# Substitutions in a minibinder against a lipocalin-like protein

The target is a lipocalin-like domain-containing protein from Flavobacteriaceae.

Target sequence: MKNFLCFLGLLIGVNVSLFAQNVKLTESEVATVLSKQWEIEFGMMGSEKIVQMPGAKDFDLLFKENGSLAIIEDDGTVRTGFWKYQPEDKYIELSVDGKITSRITSLNNSKLLLILVSGKSESTRLPNVEIHFKPL

Starting binder: QEEIAKVIFALIAIFREFAEDAGIDPEQFFRAKDRLIRILARLARRGNPPSVFKVIFEYQLARNEGGDDPDAIEAFIAAFEEEEEE

Predicted structure:
Amino acid sequence: MKNFLCFLGLLIGVNVSLFAQNVKLTESEVATVLSKQWEIEFGMMGSEKIVQMPGAKDFDLLFKENGSLAIIEDDGTVRTGFWKYQPEDKYIELSVDGKITSRITSLNNSKLLLILVSGKSESTRLPNVEIHFKPL
Amino acid sequence: QEEIAKVIFALIAIFREFAEDAGIDPEQFFRAKDRLIRILARLARRGNPPSVFKVIFEYQLARNEGGDDPDAIEAFIAAFEEEEEE
């Protein structure tokens, strides 16, 4: 009973949740909602929460309407990148140093879901890592 | 101390999964893993433990530059060594 059907139910539930988390905003709505500073709330690797080192400080993401991205590290170091909304694919691509690093697959005024991807290694399997952000 | 060890083991597990996907030679992985552990432990002892999300992100950037090249793991580790030196 908990073999195939339970496993399939979990996969269907996860897939439906991820599929339902696609960005559904207009281009101008994305620019407005996204353009603020976001802090990490928690991360997932598959079904497991990612455990953090005690005392570690996370980076924030700051988006600007002009398509720029700032990755603000705890020590004040800023790494710059870019974001671009792909409305047909229903996600926002993030790039650093000219390479696609992640996609935002769910966005509203209070939540941002980011999935790590490799732009060049789409054929290369990567662990399923999700990072959940909240404003401020 | 026990919490730091748990996080390091989790990072090693993530790192192993990445290395297996890249086809990294097991001996190269063990050497790189040991070096990474020493660097992270030193940073943590200085009161500057890196975020797990930063470690994962830096590895992904190194993979993007080097693809499936085993040297991508060395470049990833070197980035943390440079950070430690400065």
């Amino acid at each position: 009973m908990k073999n195939f059907l339970c496993f399939l139910g979990l996969l269907i539930g996860v897939n439906v949740s991820l599929f339902a988390q696609n960005v559904k905003l207009t281009e101008s709505e994305v620019a407005t909602v996204l353009s603020k500073q976001w802090e990490i709330e928690f991360g997932m690797m598959g079904s497991e929460k990612i455990v953090q080192m005690p005392g570690a400080k996370d980076f924030d993401l700051l988006f600007k309407e002009n398509g720029s991205l700032a990755i603000i590290e705890d020590d004040g170091t800023v790494r710059t990148g870019f974001w671009k909304y792909q409305p047909e694919d229903k996600y926002i691509e993030l790039s650093v140093d000219g390479k696609i690093t992640s996609r935002i697959t769910s966005l509203n005024n209070s939540k941002l879901l980011l999935i790590l991807v490799s732009g060049k290694s789409e054929s290369t399997r990567l662990p399923n890592v999700e990072i959940h952000f909240k404003p401020l | 101390q026990e919490e730091i060890a748990k996080v390091i083991f989790a990072l090693i597990a993530i790192f192993r999964e990445f290395a297996e996907d890249a086809g990294i030679d097991p001996e190269q992985f063990f050497r790189a893993k040991d070096r990474l552990i020493r660097i992270l432990a030193r940073l943590a002892r200085r009161g500057n433990p890196p975020s797990v999300f930063k470690v994962i992100f830096e590895y992904q950037l190194a993979r993007n530059e080097g693809g499936d090249d085993p040297d991508a793991i060395e470049a990833f580790i070197a980035a943390f060594e440079e950070e430690e030196e400065e």

All structures and binding changes here come from computer prediction, not the lab.

## F9→R and A13→R

Problem: Do F9→R and A13→R strengthen or weaken the starting binder's complex with the target?

Solution: They are predicted to strengthen it. Neither helix 1 position touches the target consistently, before or after, so their contacts do not explain why. Binder I4 does gain contact with target P54. This variant becomes the template, the design on which further substitutions are made.

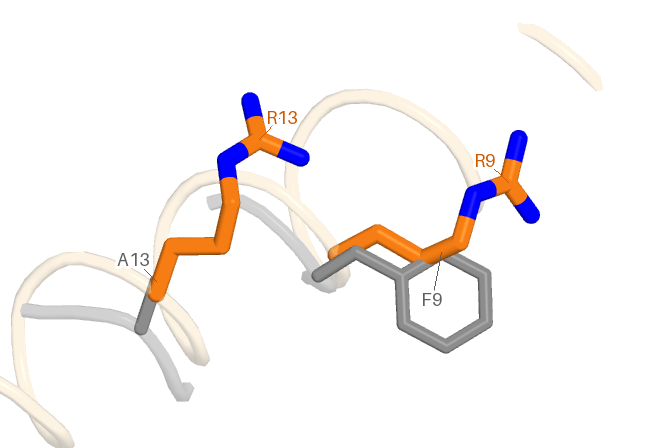
F9→R and A13→R, with old side chains gray and new ones orange; target residues, blue in close-ups, are too distant to appear. Dashes in these pictures mark polar contacts in a single prediction; a bond that most other predictions lack is treated as absent in the text.

## K54→R, F57→R and Y59→F

Problem: What do K54→R, F57→R and Y59→F do to affinity?

Solution: They raise predicted affinity. In helix 3, position 54 switches its salt bridge from target E73 to D74. Position 57 trades packing against target I71 and R79 for a bridge to E73, though it sits near the like-charged R79. Both arginines touch target F59, while binder F59 makes no lasting contact. Pairing with both acids may help. All three substitutions enter the template.

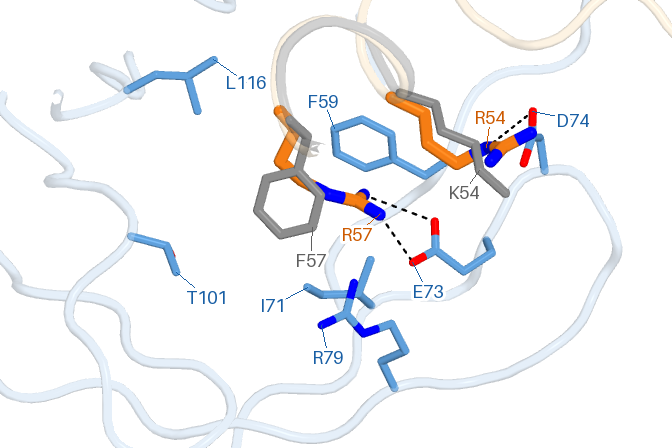
K54→R and F57→R with target F59, E73, D74 and R79.

## E3→R and F53→I

Problem: Could E3→R and F53→I weaken the interaction?

Solution: Yes, a large weakening is predicted. Position 3 only grazes target P54 either way. In helix 3, I53 keeps target I40, I50, F59 and I131 but loses F42 and G43, suggesting that an aromatic ring fills this hydrophobic patch better. The template stays.

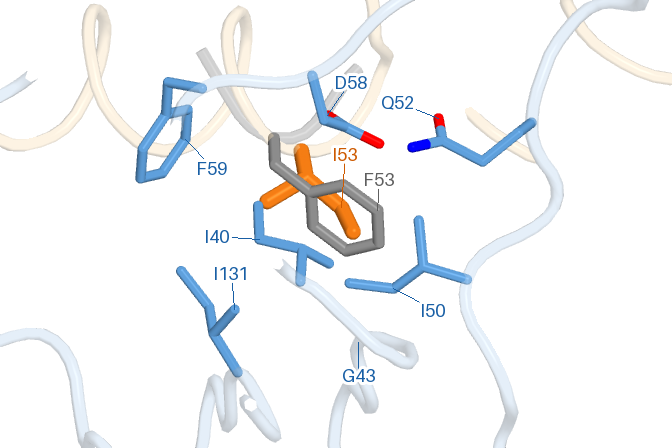
F53→I with target I40, G43, I50, F59 and I131.

## K6→H, D21→E and I56→M

Problem: Do K6→H, D21→E and I56→M strengthen or weaken the complex?

Solution: They are expected to strengthen it. The binder shifts, and H6 gains a hydrogen bond to the target's K49 backbone. Position 21 gives up target L126 and merely brushes R125. M56 retains target I50 and V129 and adds G43, M45 and I131, so its long, flexible side chain plausibly fits these strands better. The substitutions cannot be credited separately, and all join the template.

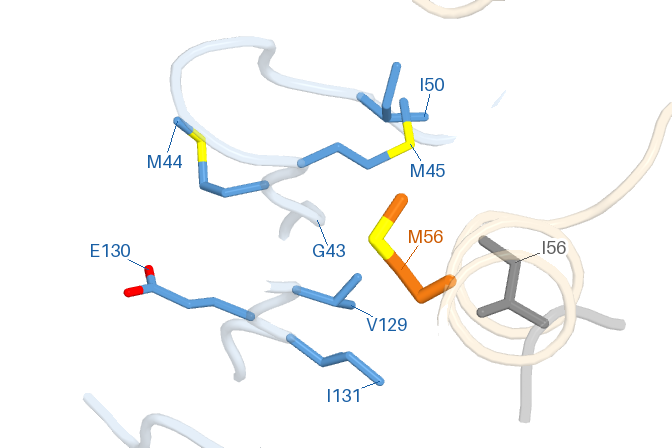
I56→M with target G43, M45, I50, V129 and I131.

## E17→H, F18→I and S51→L

Problem: How do E17→H, F18→I and S51→L affect affinity?

Solution: Predicted affinity falls sharply, and the binder cannot be placed reliably. In the template, E17 has no stable contact, F18 rests on target R125 and L126, and loop residue S51 hydrogen-bonds to target D58. Losing the ring or the hydroxyl could matter. The template is kept.

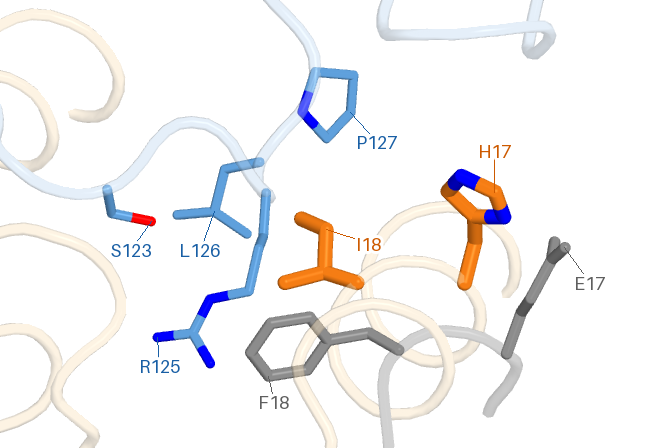
E17→H and F18→I with target R125, L126 and P127.

## E17→H, P50→I and L61→E

Problem: Could E17→H, P50→I and L61→E weaken the interaction?

Solution: Yes, they likely weaken it. In a shifted pose, the formerly unengaged positions find partners: H17 meets target M45, L126 and P127, and E61 pairs with target R79. However, loop position 50 loosens its hold on target M53, and binder H6 loses its hydrogen bond. The losses may outweigh the gains, and the template stands.

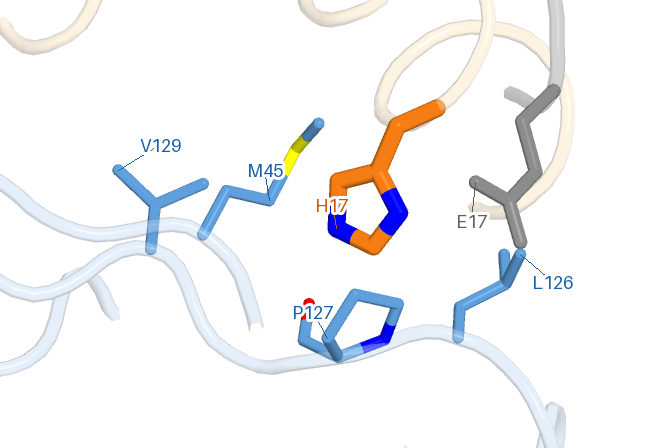
E17→H with target M45, L126 and P127, the old binder overlaid on the new pose.

## E3→L, L11→F and R63→Y

Problem: Do E3→L, L11→F and R63→Y strengthen or weaken the complex?

Solution: They are predicted to weaken it greatly. The binder moves, position 3 swaps target M53 for V51, and position 11 loses target M45. Template R63, in helix 3, forms a salt bridge with target E122 and hydrogen bonds with S123, L126, P127 and N128. Y63 only leans on L126, probably because tyrosine lacks arginine's charge and multiple hydrogen-bond donors. The template remains.

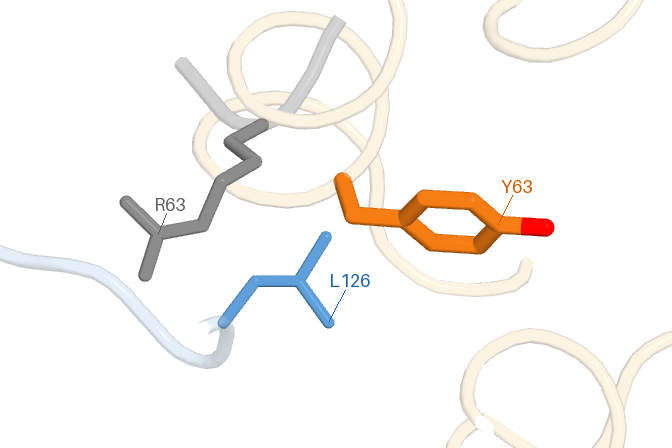
R63→Y with target L126, the old binder overlaid on the new pose.

## E17→H and L61→E

Problem: What do E17→H and L61→E alone do to affinity?

Solution: They lower predicted affinity markedly. Neither position holds a contact before or after, leaving the drop unexplained. The contacts they made alongside P50→I do not recur. Neither is adopted.

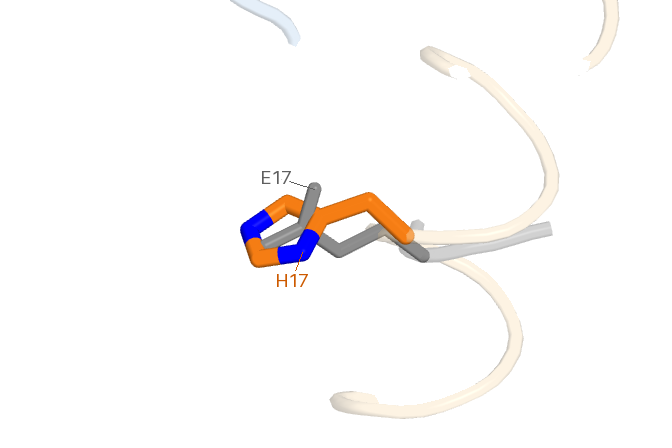
E17→H, with no target residue near enough to show.

## E58→R and E65→P

Problem: Could E58→R and E65→P weaken the interaction?

Solution: Yes, they likely weaken it considerably. Position 58 stays unengaged, position 65 loses a faint touch on target S121, and binder H6 loses its hydrogen bond. Proline lacks a backbone NH and might disturb helix 3, though the contacts do not establish this. The template is unchanged.

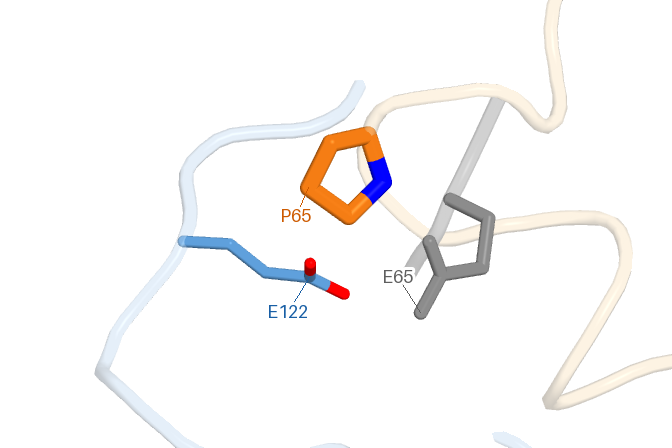
E65→P with target E122.

## F15→L, F53→L and F59→N

Problem: Do F15→L, F53→L and F59→N strengthen or weaken the complex?

Solution: The modelled complex is far weaker, with no trustworthy pose. In the template, binder F15 contacts target L126, and binder F53 contacts target I40, F59 and I131. Binder F59 now covers target M45, L126, P127 and V129. Smaller or polar replacements presumably cover these greasy surfaces poorly. The template keeps its rings.

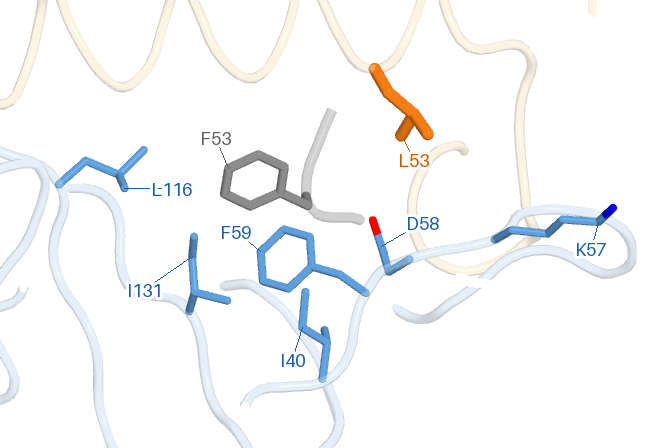
F53→L with target I40, F59 and I131, the variant overlaid on the earlier pose.

## I14→V, F18→K and R63→H

Problem: How do I14→V, F18→K and R63→H affect affinity?

Solution: They lower computed affinity steeply. The pose changes, V14 no longer reaches target E48, and K18 leaves target R125 and L126. H63, like tyrosine, touches only L126. Losing arginine's polar network may again contribute. The template is retained.

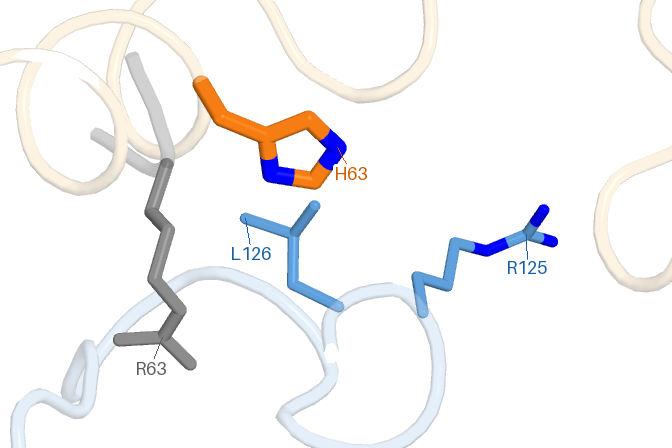
R63→H with target R125 and L126, the old binder overlaid on the new pose.

## H6→Y, E21→W and D68→Q

Problem: Could H6→Y, E21→W and D68→Q weaken the interaction?

Solution: Yes, they likely weaken it severely. As the binder shifts, W21 settles against target R125, but Y6 loses the bond to target K49. Template D68, in a loop, hydrogen-bonds to target S123, T124 and R125 and forms a salt bridge with R125. Neutral Q68 only skims R125, suggesting that the carboxylate matters. The template stays.

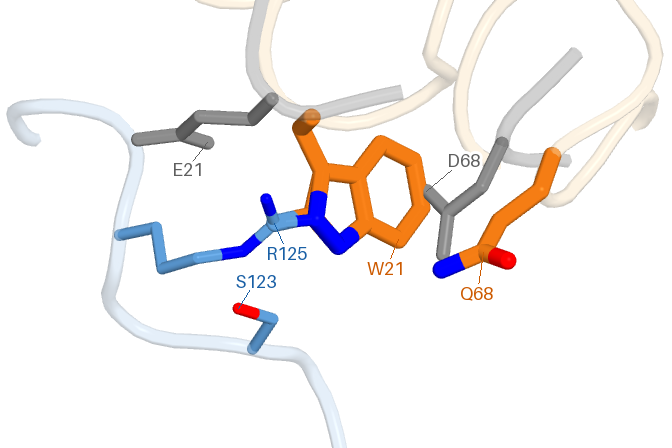
E21→W and D68→Q with target S123 and R125, the old binder overlaid on the new pose.

## M56→V, R63→T and D68→L

Problem: Do M56→V, R63→T and D68→L strengthen or weaken the complex?

Solution: They are expected to weaken it greatly. In an altered pose, the short V56 leaves methionine's hydrophobic patch and just grazes target L116. T63 and L68 lose the target's E122–N128 loop altogether. Both packing and polar anchoring appear to suffer, and the template stands.

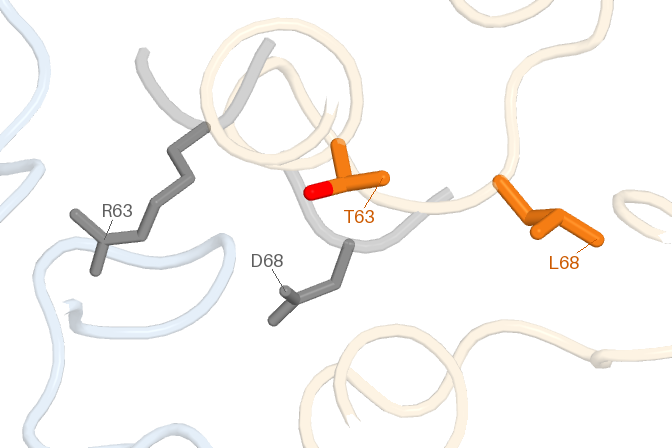
R63→T and D68→L, the old binder overlaid on the new pose, with no target residue near enough to show.

## L11→Q, P49→L and V55→R

Problem: What do L11→Q, P49→L and V55→R do to affinity?

Solution: Predicted affinity drops heavily, and the binder's placement is uncertain. Template L11 sits against target M45, which binder V55 brushes, while binder P49 meets target M53 and A56. Polar side chains beside M45, or a less rigid binder loop, could be responsible. None is carried forward.

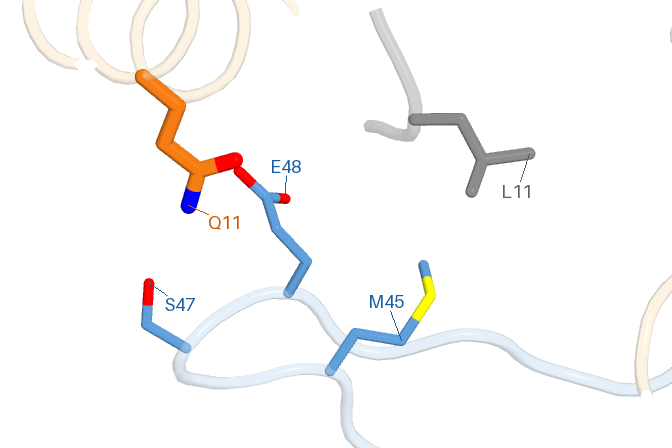
L11→Q with target M45, S47 and E48, the variant overlaid on the earlier pose.

## H6→N, E65→D and D68→V

Problem: Could H6→N, E65→D and D68→V weaken the interaction?

Solution: Yes, a large loss is predicted. With the binder repositioned, D65 gains a salt bridge to target K99. But N6 loses target K49, and nonpolar V68 loses target S123–R125. The new bridge apparently cannot compensate. The template remains.

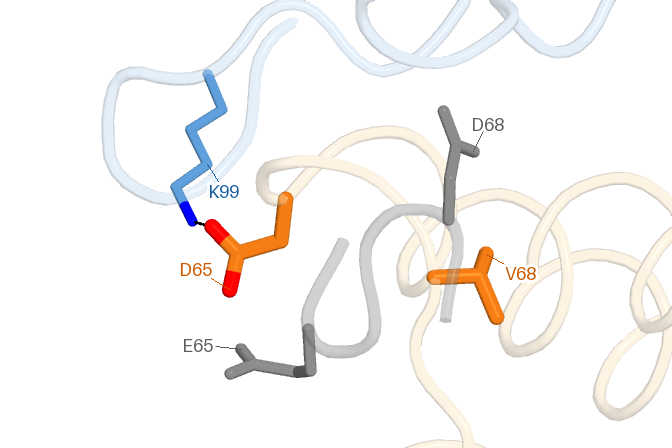
E65→D and D68→V with target K99, the old binder overlaid on the new pose.

## I4→Y and L61→E

Problem: Do I4→Y and L61→E strengthen or weaken the complex?

Solution: They are predicted to weaken it. Y4 contacts target M53 as isoleucine does, and position 61 stays unengaged, so the contacts offer little explanation. Every variant containing L61→E fares worse, but none tests it alone. The template is kept.

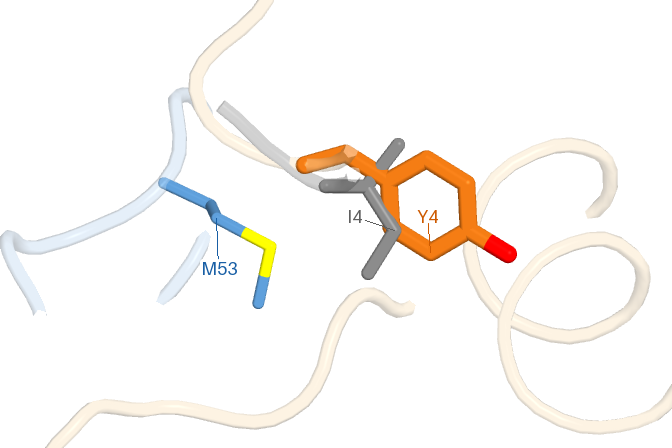
I4→Y with target M53.

## What the target wants

The best design carries K6→H, F9→R, A13→R, D21→E, K54→R, I56→M, F57→R and Y59→F. It is predicted to bind far better than the starting binder, with a confidently modelled interface.

Final binder: QEEIAHVIRALIRIFREFAEEAGIDPEQFFRAKDRLIRILARLARRGNPPSVFRVMREFQLARNEGGDDPDAIEAFIAAFEEEEEE

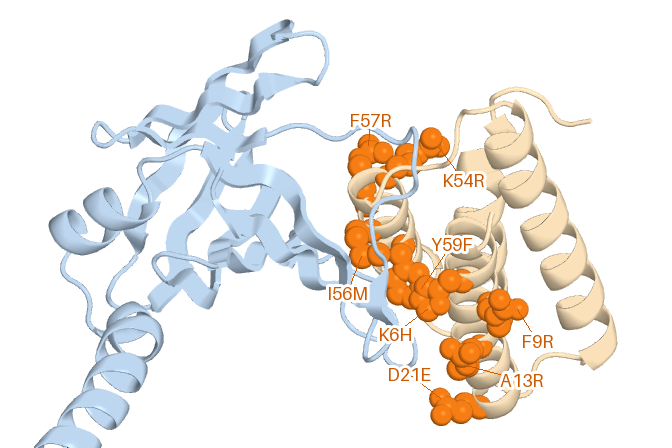
The final complex, with the target pale blue, the binder pale orange and substituted side chains as orange spheres.

The predictions favor large hydrophobic side chains on the target's strands: binder F53 against I40, F59 and I131, and binder M56 against M45, I50 and V129. Nonpolar binder residues L11, I14, F15, F18 and F59 cover target M45, L126 and P127.

They also favor charged hydrogen-bonding partners for the target's E122–N128 loop, namely binder R63 and D68. Elsewhere, binder H6 bonds to the target's K49 backbone, binder R13 pairs with target E48, and binder S51 bonds to target D58.

The predictions argue against shrinking the hydrophobic residues, making them polar, or neutralizing positions 63 and 68, even when a new contact appears elsewhere. Because every variant combines substitutions, these preferences for individual positions remain inferences.